# Side-chain preferences of a minibinder against proteasome assembly chaperone 3

A loop tyrosine, offering both an aromatic face and a hydroxyl group, sits beside a largely nonpolar stretch of β-sheet on proteasome assembly chaperone 3 from Coccomyxa. An 83-residue minibinder covers this site with three helices and a connecting loop. All structures and binding effects described here are computed predictions, not measurements.

Target sequence: MVQSFPVRTQQWEADVGGTRTDFLSTLYTDRLMVVATQLGALGTIQSAKAEAVLEGQHTFAVDTLLGRRDDSALTVCARHMAEKLLDAGCTRPLLLSVGLRDHSLEAMRSIIGEVLDHPLW

Starting binder sequence: NEDDDEGDLSPEEKKKRKKFVKKILKIFKEKGIKMKSKDELEHMLVTLWRLANGRSISKAVRAAAAAVRNGDFDDVDLSKVVQ

Co-folded model of the target and the binder:
């Protein structure tokens, strides 16, 4: 019996900045969805994708789809995660949901590391 | 233990879910986000809904798979986002 569709998904938890953080990574045909939450709720949702190569380096477009639009730490996090994912071979655009109590650079770096340690691509 | 079944939602909860799904679809259309698979789009939208309503991640993923199998969104126009 053929299933209607399977998706590759991975879920785990880790300590980020001393706080238990729940992670989800789901690989769709068109994009990777990543969720990192300490709040038990959907945080700010962002889309990040590679743009044309400029002088041998990709630039990344980041759009905030839902939530806080003026948080530069979240924008930087999405950009860096997409960049690291591309470096690791994930060519799909990123859909990222971050729901943390603290948007410190340390917390953002920890989130990126956790996702890279759990590849689906 | 209790379960991951979207079929157990109250009518009020199903209405809220459908409203949320339509809100996200509008945003996806406005931002030019497209997906090739109707089933994957539905899975993503239900996952986001469940996470927005405080469900655990594992329950959200299972509920999303169930919602796709059950055809819960057959009456919602996904054509503006599916390509």
């Amino acid at each position: 019996m053929v299933q209607s569709f399977p998706v590759r998904t991975q879920q785990w938890e880790a300590d980020v900045g001393g706080t238990r953080t729940d992670f989800l990574s789901t690989l769709y045909t068109d994009r990777l969805m990543v969720v990192a939450t300490q709040l038990g709720a959907l945080g700010t949702i962002q889309s990040a994708k590679a743009e044309a190569v400029l002088e041998g380096q990709h630039t990344f477009a980041v759009d905030t789809l839902l939530g806080r639009r003026d948080d530069s730490a979240l924008t930087v996090c999405a950009r860096h995660m997409a960049e690291k994912l591309l470096d690791a071979g994930c060519t799909r655009p990123l859909l990222l949901s971050v729901g943390l109590r603290d948007h410190s650079l340390e917390a953002m770096r920890s989130i990126i590391g956790e996702v890279l340690d759990h590849p689906l691509w | 233990n209790e379960d991951d079944d979207e079929g157990d939602l109250s009518p009020e909860e199903k209405k809220k879910r459908k409203k949320f799904v339509k809100k996200i679809l509008k945003i996806f259309k406005e931002k030019g986000i497209k997906m090739k698979s109707k089933d994957e789009l539905e899975h993503m939208l239900v996952t986001l809904w469940r996470l927005a309503n405080g469900r655990s991640i594992s329950k959200a993923v299972r509920a999303a798979a169930a919602a796709v199998r059950n055809g819960d969104f057959d009456d919602v126009d996904l054509s503006k986002v599916v390509q």

Each round applies two swaps to the parent sequence, the best binder up to that point, so each outcome belongs to the pair.

## Helix 2 and the target loops

In round 1, E40L/S58L is likely to be strongly detrimental to predicted binding relative to the parent sequence. Binder Glu40, on helix 2, hydrogen-bonds to the side chain and backbone of target Thr29. Leucine still touches target Phe5 and Tyr28 but can form neither bond, a plausible cause of the loss. Binder position 58 keeps its backbone bond to target Gln11.

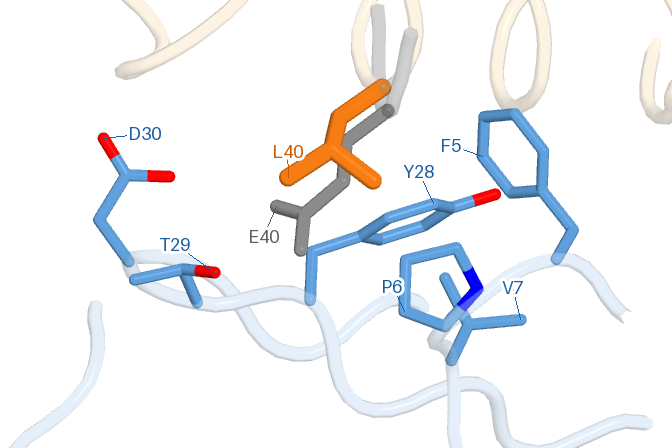
E40L, with the old side chain in gray, the new in orange, and target residues including Phe5, Tyr28 and Thr29 in blue. Each close-up shows one of several predicted models, with close polar atoms joined by dashes; the text counts only contacts that most of the models share.

Introduced in round 2, E40T/M44Q gives a computed affinity that is severely compromised. The variant cannot be placed reliably on the target, so its contacts are unknown. Threonine may be too short to reach target Thr29, and glutamine may poorly replace binder Met44, which lies against target Tyr28, Arg31 and Leu95.

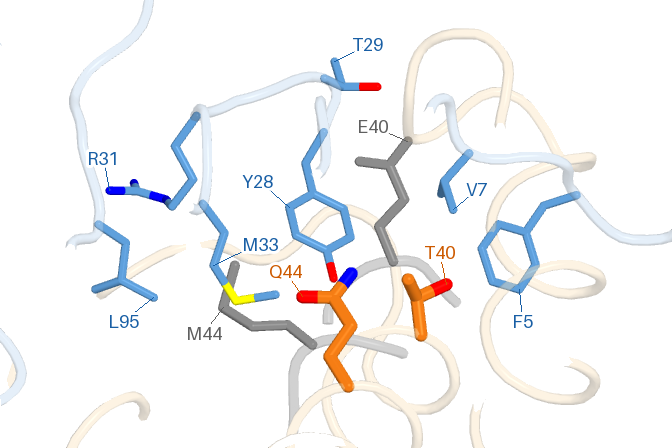
E40T/M44Q superposed on the parent pose, with target Tyr28, Thr29, Arg31 and Leu95.

The E40F/L48F variant of round 3 is predicted to lose affinity. Binder Phe48 extends its reach from target Met33 and Leu42 to Ile45 and Leu95, while binder Phe40 touches target Thr29 without hydrogen bonding. The added nonpolar contact apparently does not repay the lost bonds.

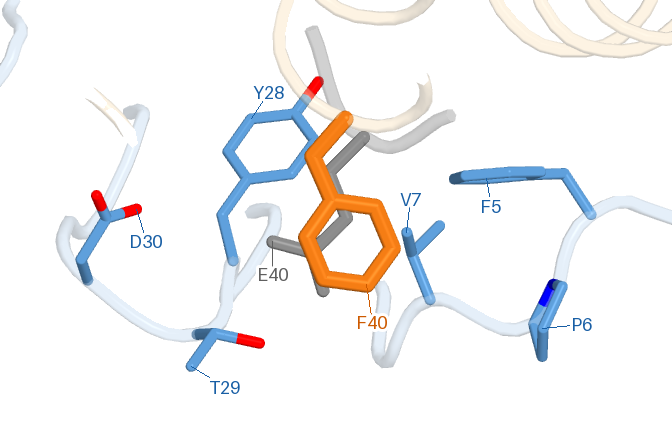
E40F with target Phe5, Val7, Tyr28 and Thr29.

For D39W/A52F, in round 4, the prediction is that binding stays about the same. On helix 2, Trp39 adds target Val7 to an existing contact with Phe5, and binder Phe52 meets only target Leu42, as alanine does. Extra bulk seems to offer little here, and neither swap is retained.

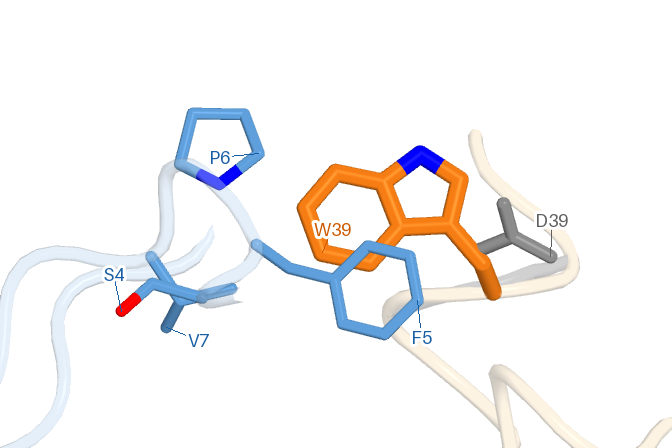
D39W with target Phe5 and Val7.

Swapping in K23R/K34Q in round 5 is expected to leave an about equally good binder. Position 23, on helix 1, gives up a marginal contact with target Leu66. Binder loop residue 34 bonds to target Arg31 through its backbone, which glutamine provides as well as lysine does.

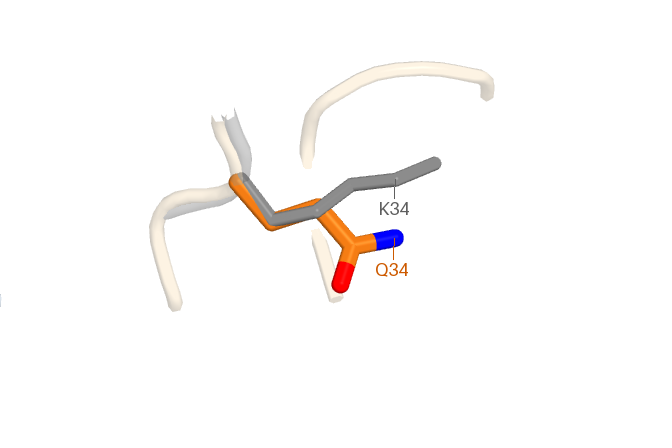
K34Q, with no target residue near enough to be drawn.

With E40A/V68F installed in round 6, the binder is predicted to be inferior. Alanine removes the hydrogen bonds to target Thr29, and binder Lys34 and Met44 both lose contact with target Arg31. Phe68, on helix 3, reaches target Ser4 as well as Phe5, apparently without compensating.

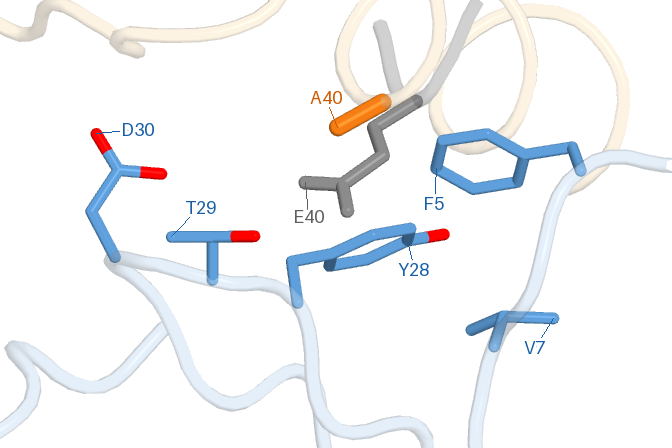
E40A with target Phe5, Tyr28 and Thr29.

In round 7, H43V/G54P is likely to be detrimental to modelled binding. His43, on helix 2, hydrogen-bonds to target Tyr28, which valine can only touch. Binder Met44 also loses its backbone bond to that tyrosine, and binder Leu48 parts from target Met33 and Leu42, suggesting a less well seated helix. Binder loop position 54 grazes target Gly40 before and after.

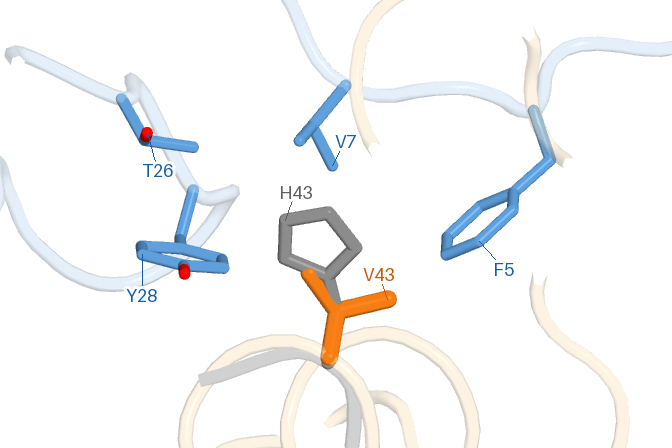
H43V with target Phe5, Val7, Thr26 and Tyr28.

## The flanking helices and the loop edge

Introduced in round 8, E30K/A65Q leaves predicted affinity essentially conserved. Position 30, on helix 1, makes no lasting target contact with either charge, and Gln65, on helix 3, only brushes target Phe5. Both appear peripheral.

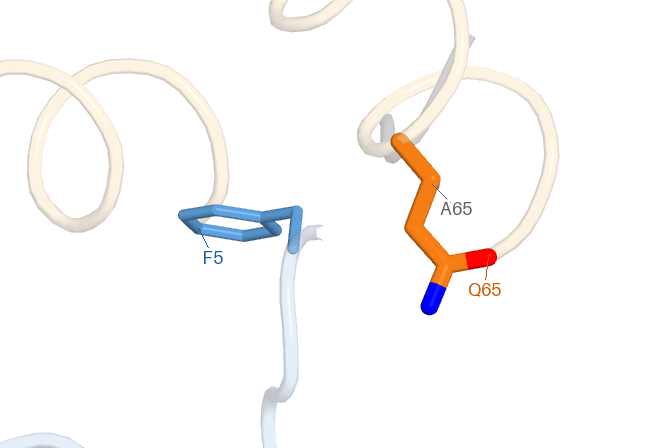
A65Q with target Phe5.

The F20M/I27A variant of round 9 is expected to keep roughly the affinity of the parent sequence. On helix 1, flexible Met20 settles against target Leu66, and Ala27 still touches target Leu65. Gains elsewhere, such as binder Phe28 against target Leu95, may offset losses, such as the bond from binder Lys34 to target Arg31.

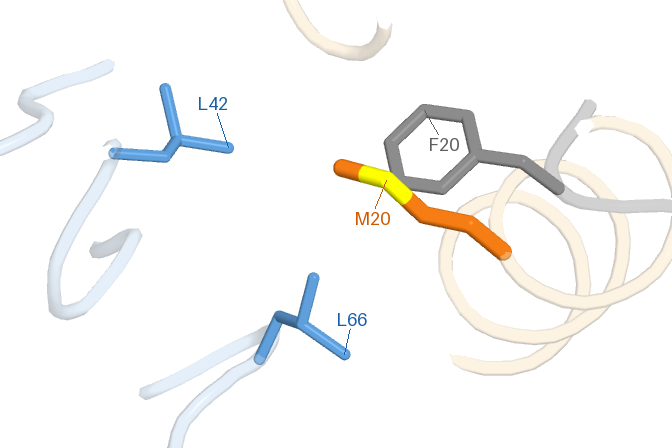
F20M with target Leu42 and Leu66.

For E40Q/A52E, in round 10, computed binding is about the same. Binder Gln40 preserves both hydrogen bonds to target Thr29 and removes a negative charge from beside target Asp30. This suggests that reach and hydrogen bonding matter more than charge, although a new bond from binder Glu52 to the backbone of target Leu42 could mask a cost.

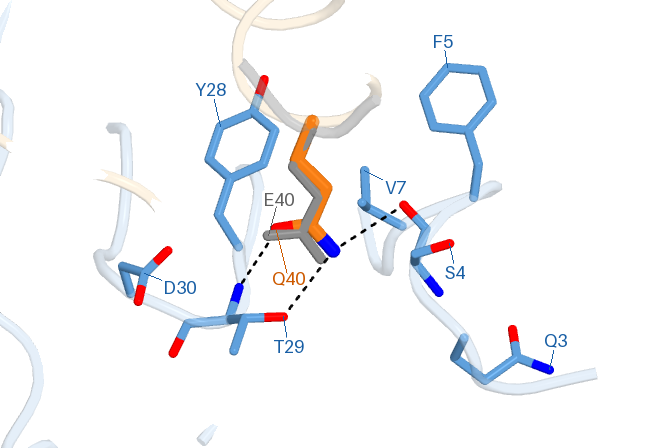
E40Q with target Ser4, Tyr28, Thr29 and Asp30.

Swapping in F20L/I57V in round 11 is predicted to leave a weaker binder. Ile57, on helix 3, spans target strand residues Gln11, Asp22, Phe23 and Leu24. Valine, one carbon smaller, keeps only Gln11 and Leu24. This probably matters more than the faint contact with target Leu42 lost at binder position 20.

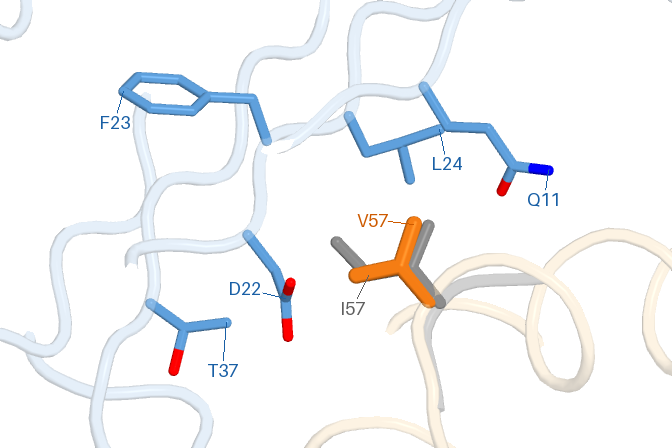
I57V with target Gln11, Asp22, Phe23 and Leu24.

With K34Y/E40I installed in round 12, the binder is modelled as far inferior, and the starting design remains the parent sequence. Binder Tyr34 keeps the backbone bond to target Arg31. Binder Ile40, like the other nonpolar replacements there, forfeits the bonds to target Thr29, making it the likelier cause.

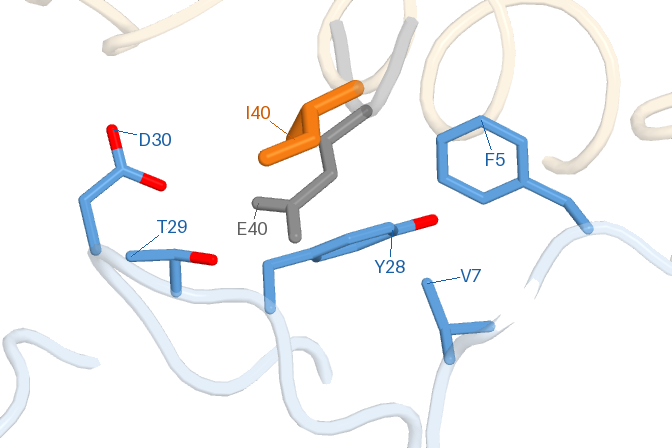
E40I with target Phe5, Tyr28 and Thr29.

## The face of the target sheet

In round 13, K36S/T47I is likely to be beneficial for predicted binding, and both swaps enter the parent sequence. On helix 2, Ile47 exchanges a hydroxyl for hydrocarbon and contacts target Leu24 as well as Met33, a reasonable match for these nonpolar strands. Binder loop residue Ser36 keeps the backbone bond to target Asp30 and adds one from its side chain. Either swap could be responsible, and the gain comes despite binder Leu48 leaving target Met33 and Leu42.

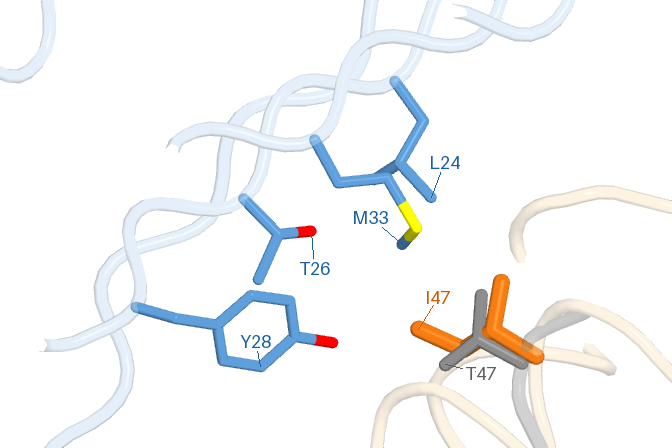
T47I with target Leu24, Thr26, Tyr28 and Met33.

Introduced in round 14, I33L/L51F gives a compromised predicted affinity. Phe51, on helix 2, adds target Leu24 and Thr37 to its contacts but loses the backbone-to-backbone bond that Leu51 now makes with target Leu42. Binder loop residue 33 shifts from target Leu65 to Arg31, and the parent's salt bridge from binder Lys31 to target Asp63 disappears. The new shapes may disturb these polar pairings.

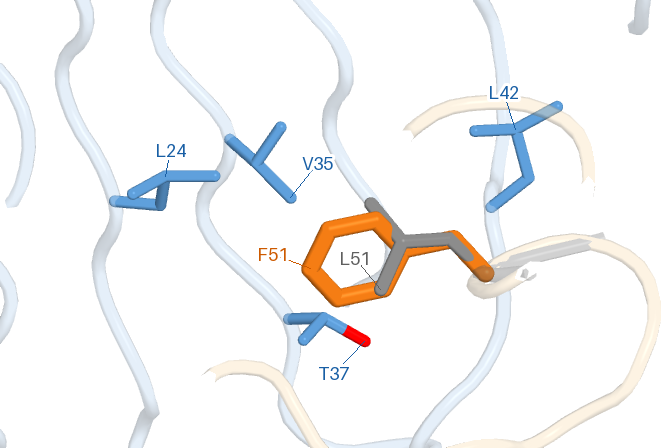
L51F with target Leu24, Val35, Thr37 and Leu42.

The I24M/S58R variant of round 15 is predicted to gain affinity and becomes the parent sequence. Direct contacts do not explain this: binder position 24 still only grazes target Leu66, and binder Arg58 loses serine's hydrogen bonds to target Gln11. Repacking may contribute, since binder Phe28 takes over from Met44 against target Leu95, and binder Leu48 gains target Met33 and Ile45.

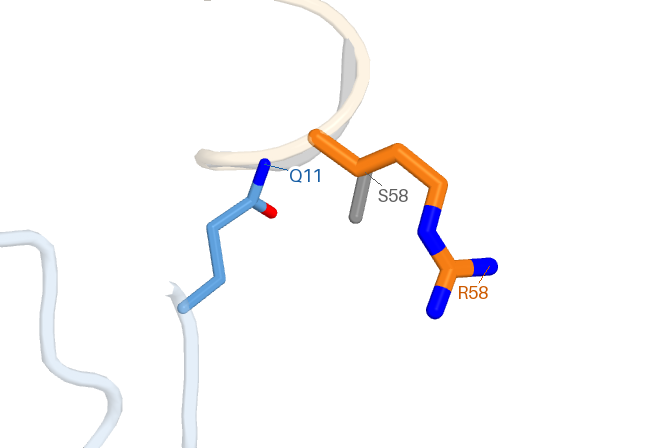
S58R with target Gln11.

For M35E/I57R, in round 16, computed binding is far worse. Binder loop residue 35 leaves target Tyr28 and forms a salt bridge with Arg31, but its new carboxylate lies near target Asp30. Binder Arg57 pairs with target Asp22 while abandoning Gln11, Phe23 and Leu24. Salt bridges seem a poor substitute for the lost packing.

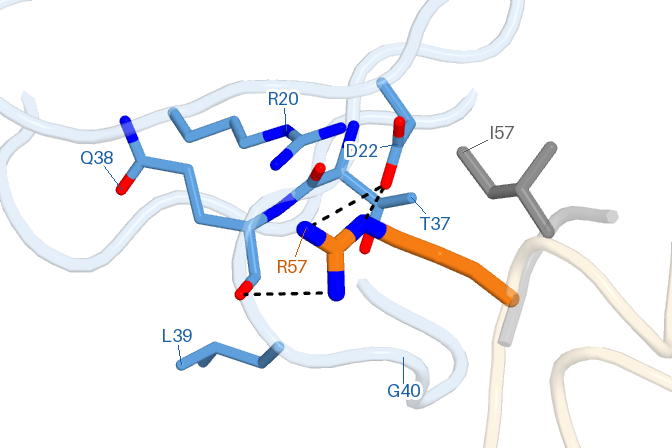
I57R, with the parent superposed on the new pose, beside target Asp22, Thr37, Gln38 and Gly40.

Swapping in D8N/A52R in round 17 is expected to leave a comparable binder, and neither swap is retained. Binder position 8 lies in a loop without sustained target contact. Binder Arg52 rests against target Leu42, as do alanine, phenylalanine and glutamate, which suggests a permissive position.

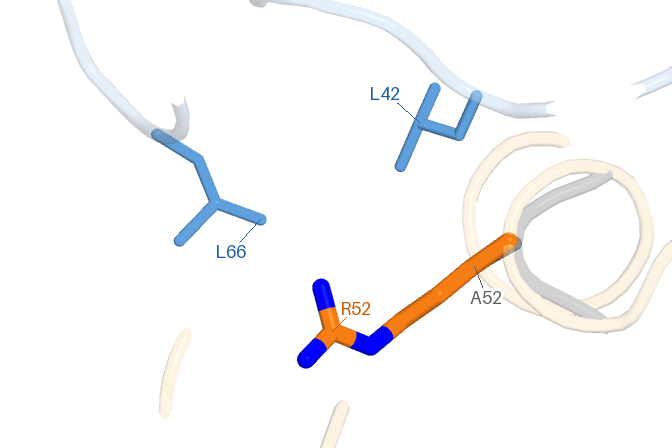
A52R with target Leu42 and Leu66.

## The interface as a whole

The best design carries I24M/K36S/T47I/S58R. It is predicted to bind better than the starting design, and its interface is modelled with confidence.

Final binder sequence: NEDDDEGDLSPEEKKKRKKFVKKMLKIFKEKGIKMSSKDELEHMLVILWRLANGRSIRKAVRAAAAAVRNGDFDDVDLSKVVQ

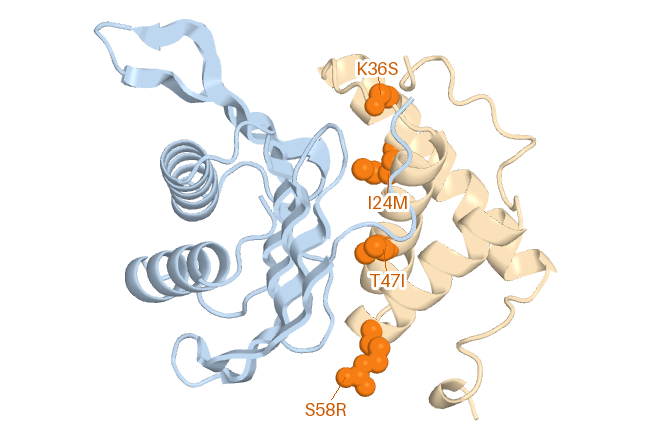
The final complex, with the target in pale blue, the binder in pale orange, and the I24M/K36S/T47I/S58R side chains as orange spheres.

At the target's Tyr28–Arg31 loop, the predictions favor hydrogen bonding: a long polar side chain, glutamate or glutamine, at binder position 40 for target Thr29, and histidine at binder position 43 for target Tyr28. Binder Met35 and Met44 pack around that tyrosine, while binder Ser36 engages target Asp30.

Across the sheet, they favor aliphatic binder residues, namely Ile47, Leu48, Leu51 and Ile57, against target Leu24, Met33, Val35 and neighboring Leu42. Binder Met24 and Arg58 are favored together, for uncertain reasons, whereas binder positions 8, 23, 30, 39, 52 and 65 appear tolerant.

Although no swap is tested alone, the predictions argue against short or nonpolar residues at binder position 40, valine at 43 or 57, and charges in place of Met35 and Ile57. Aromatic bulk at binder positions 48 and 51 also warrants caution, since it adds contacts but appears only in variants that lose hydrogen bonds and are predicted to bind more weakly.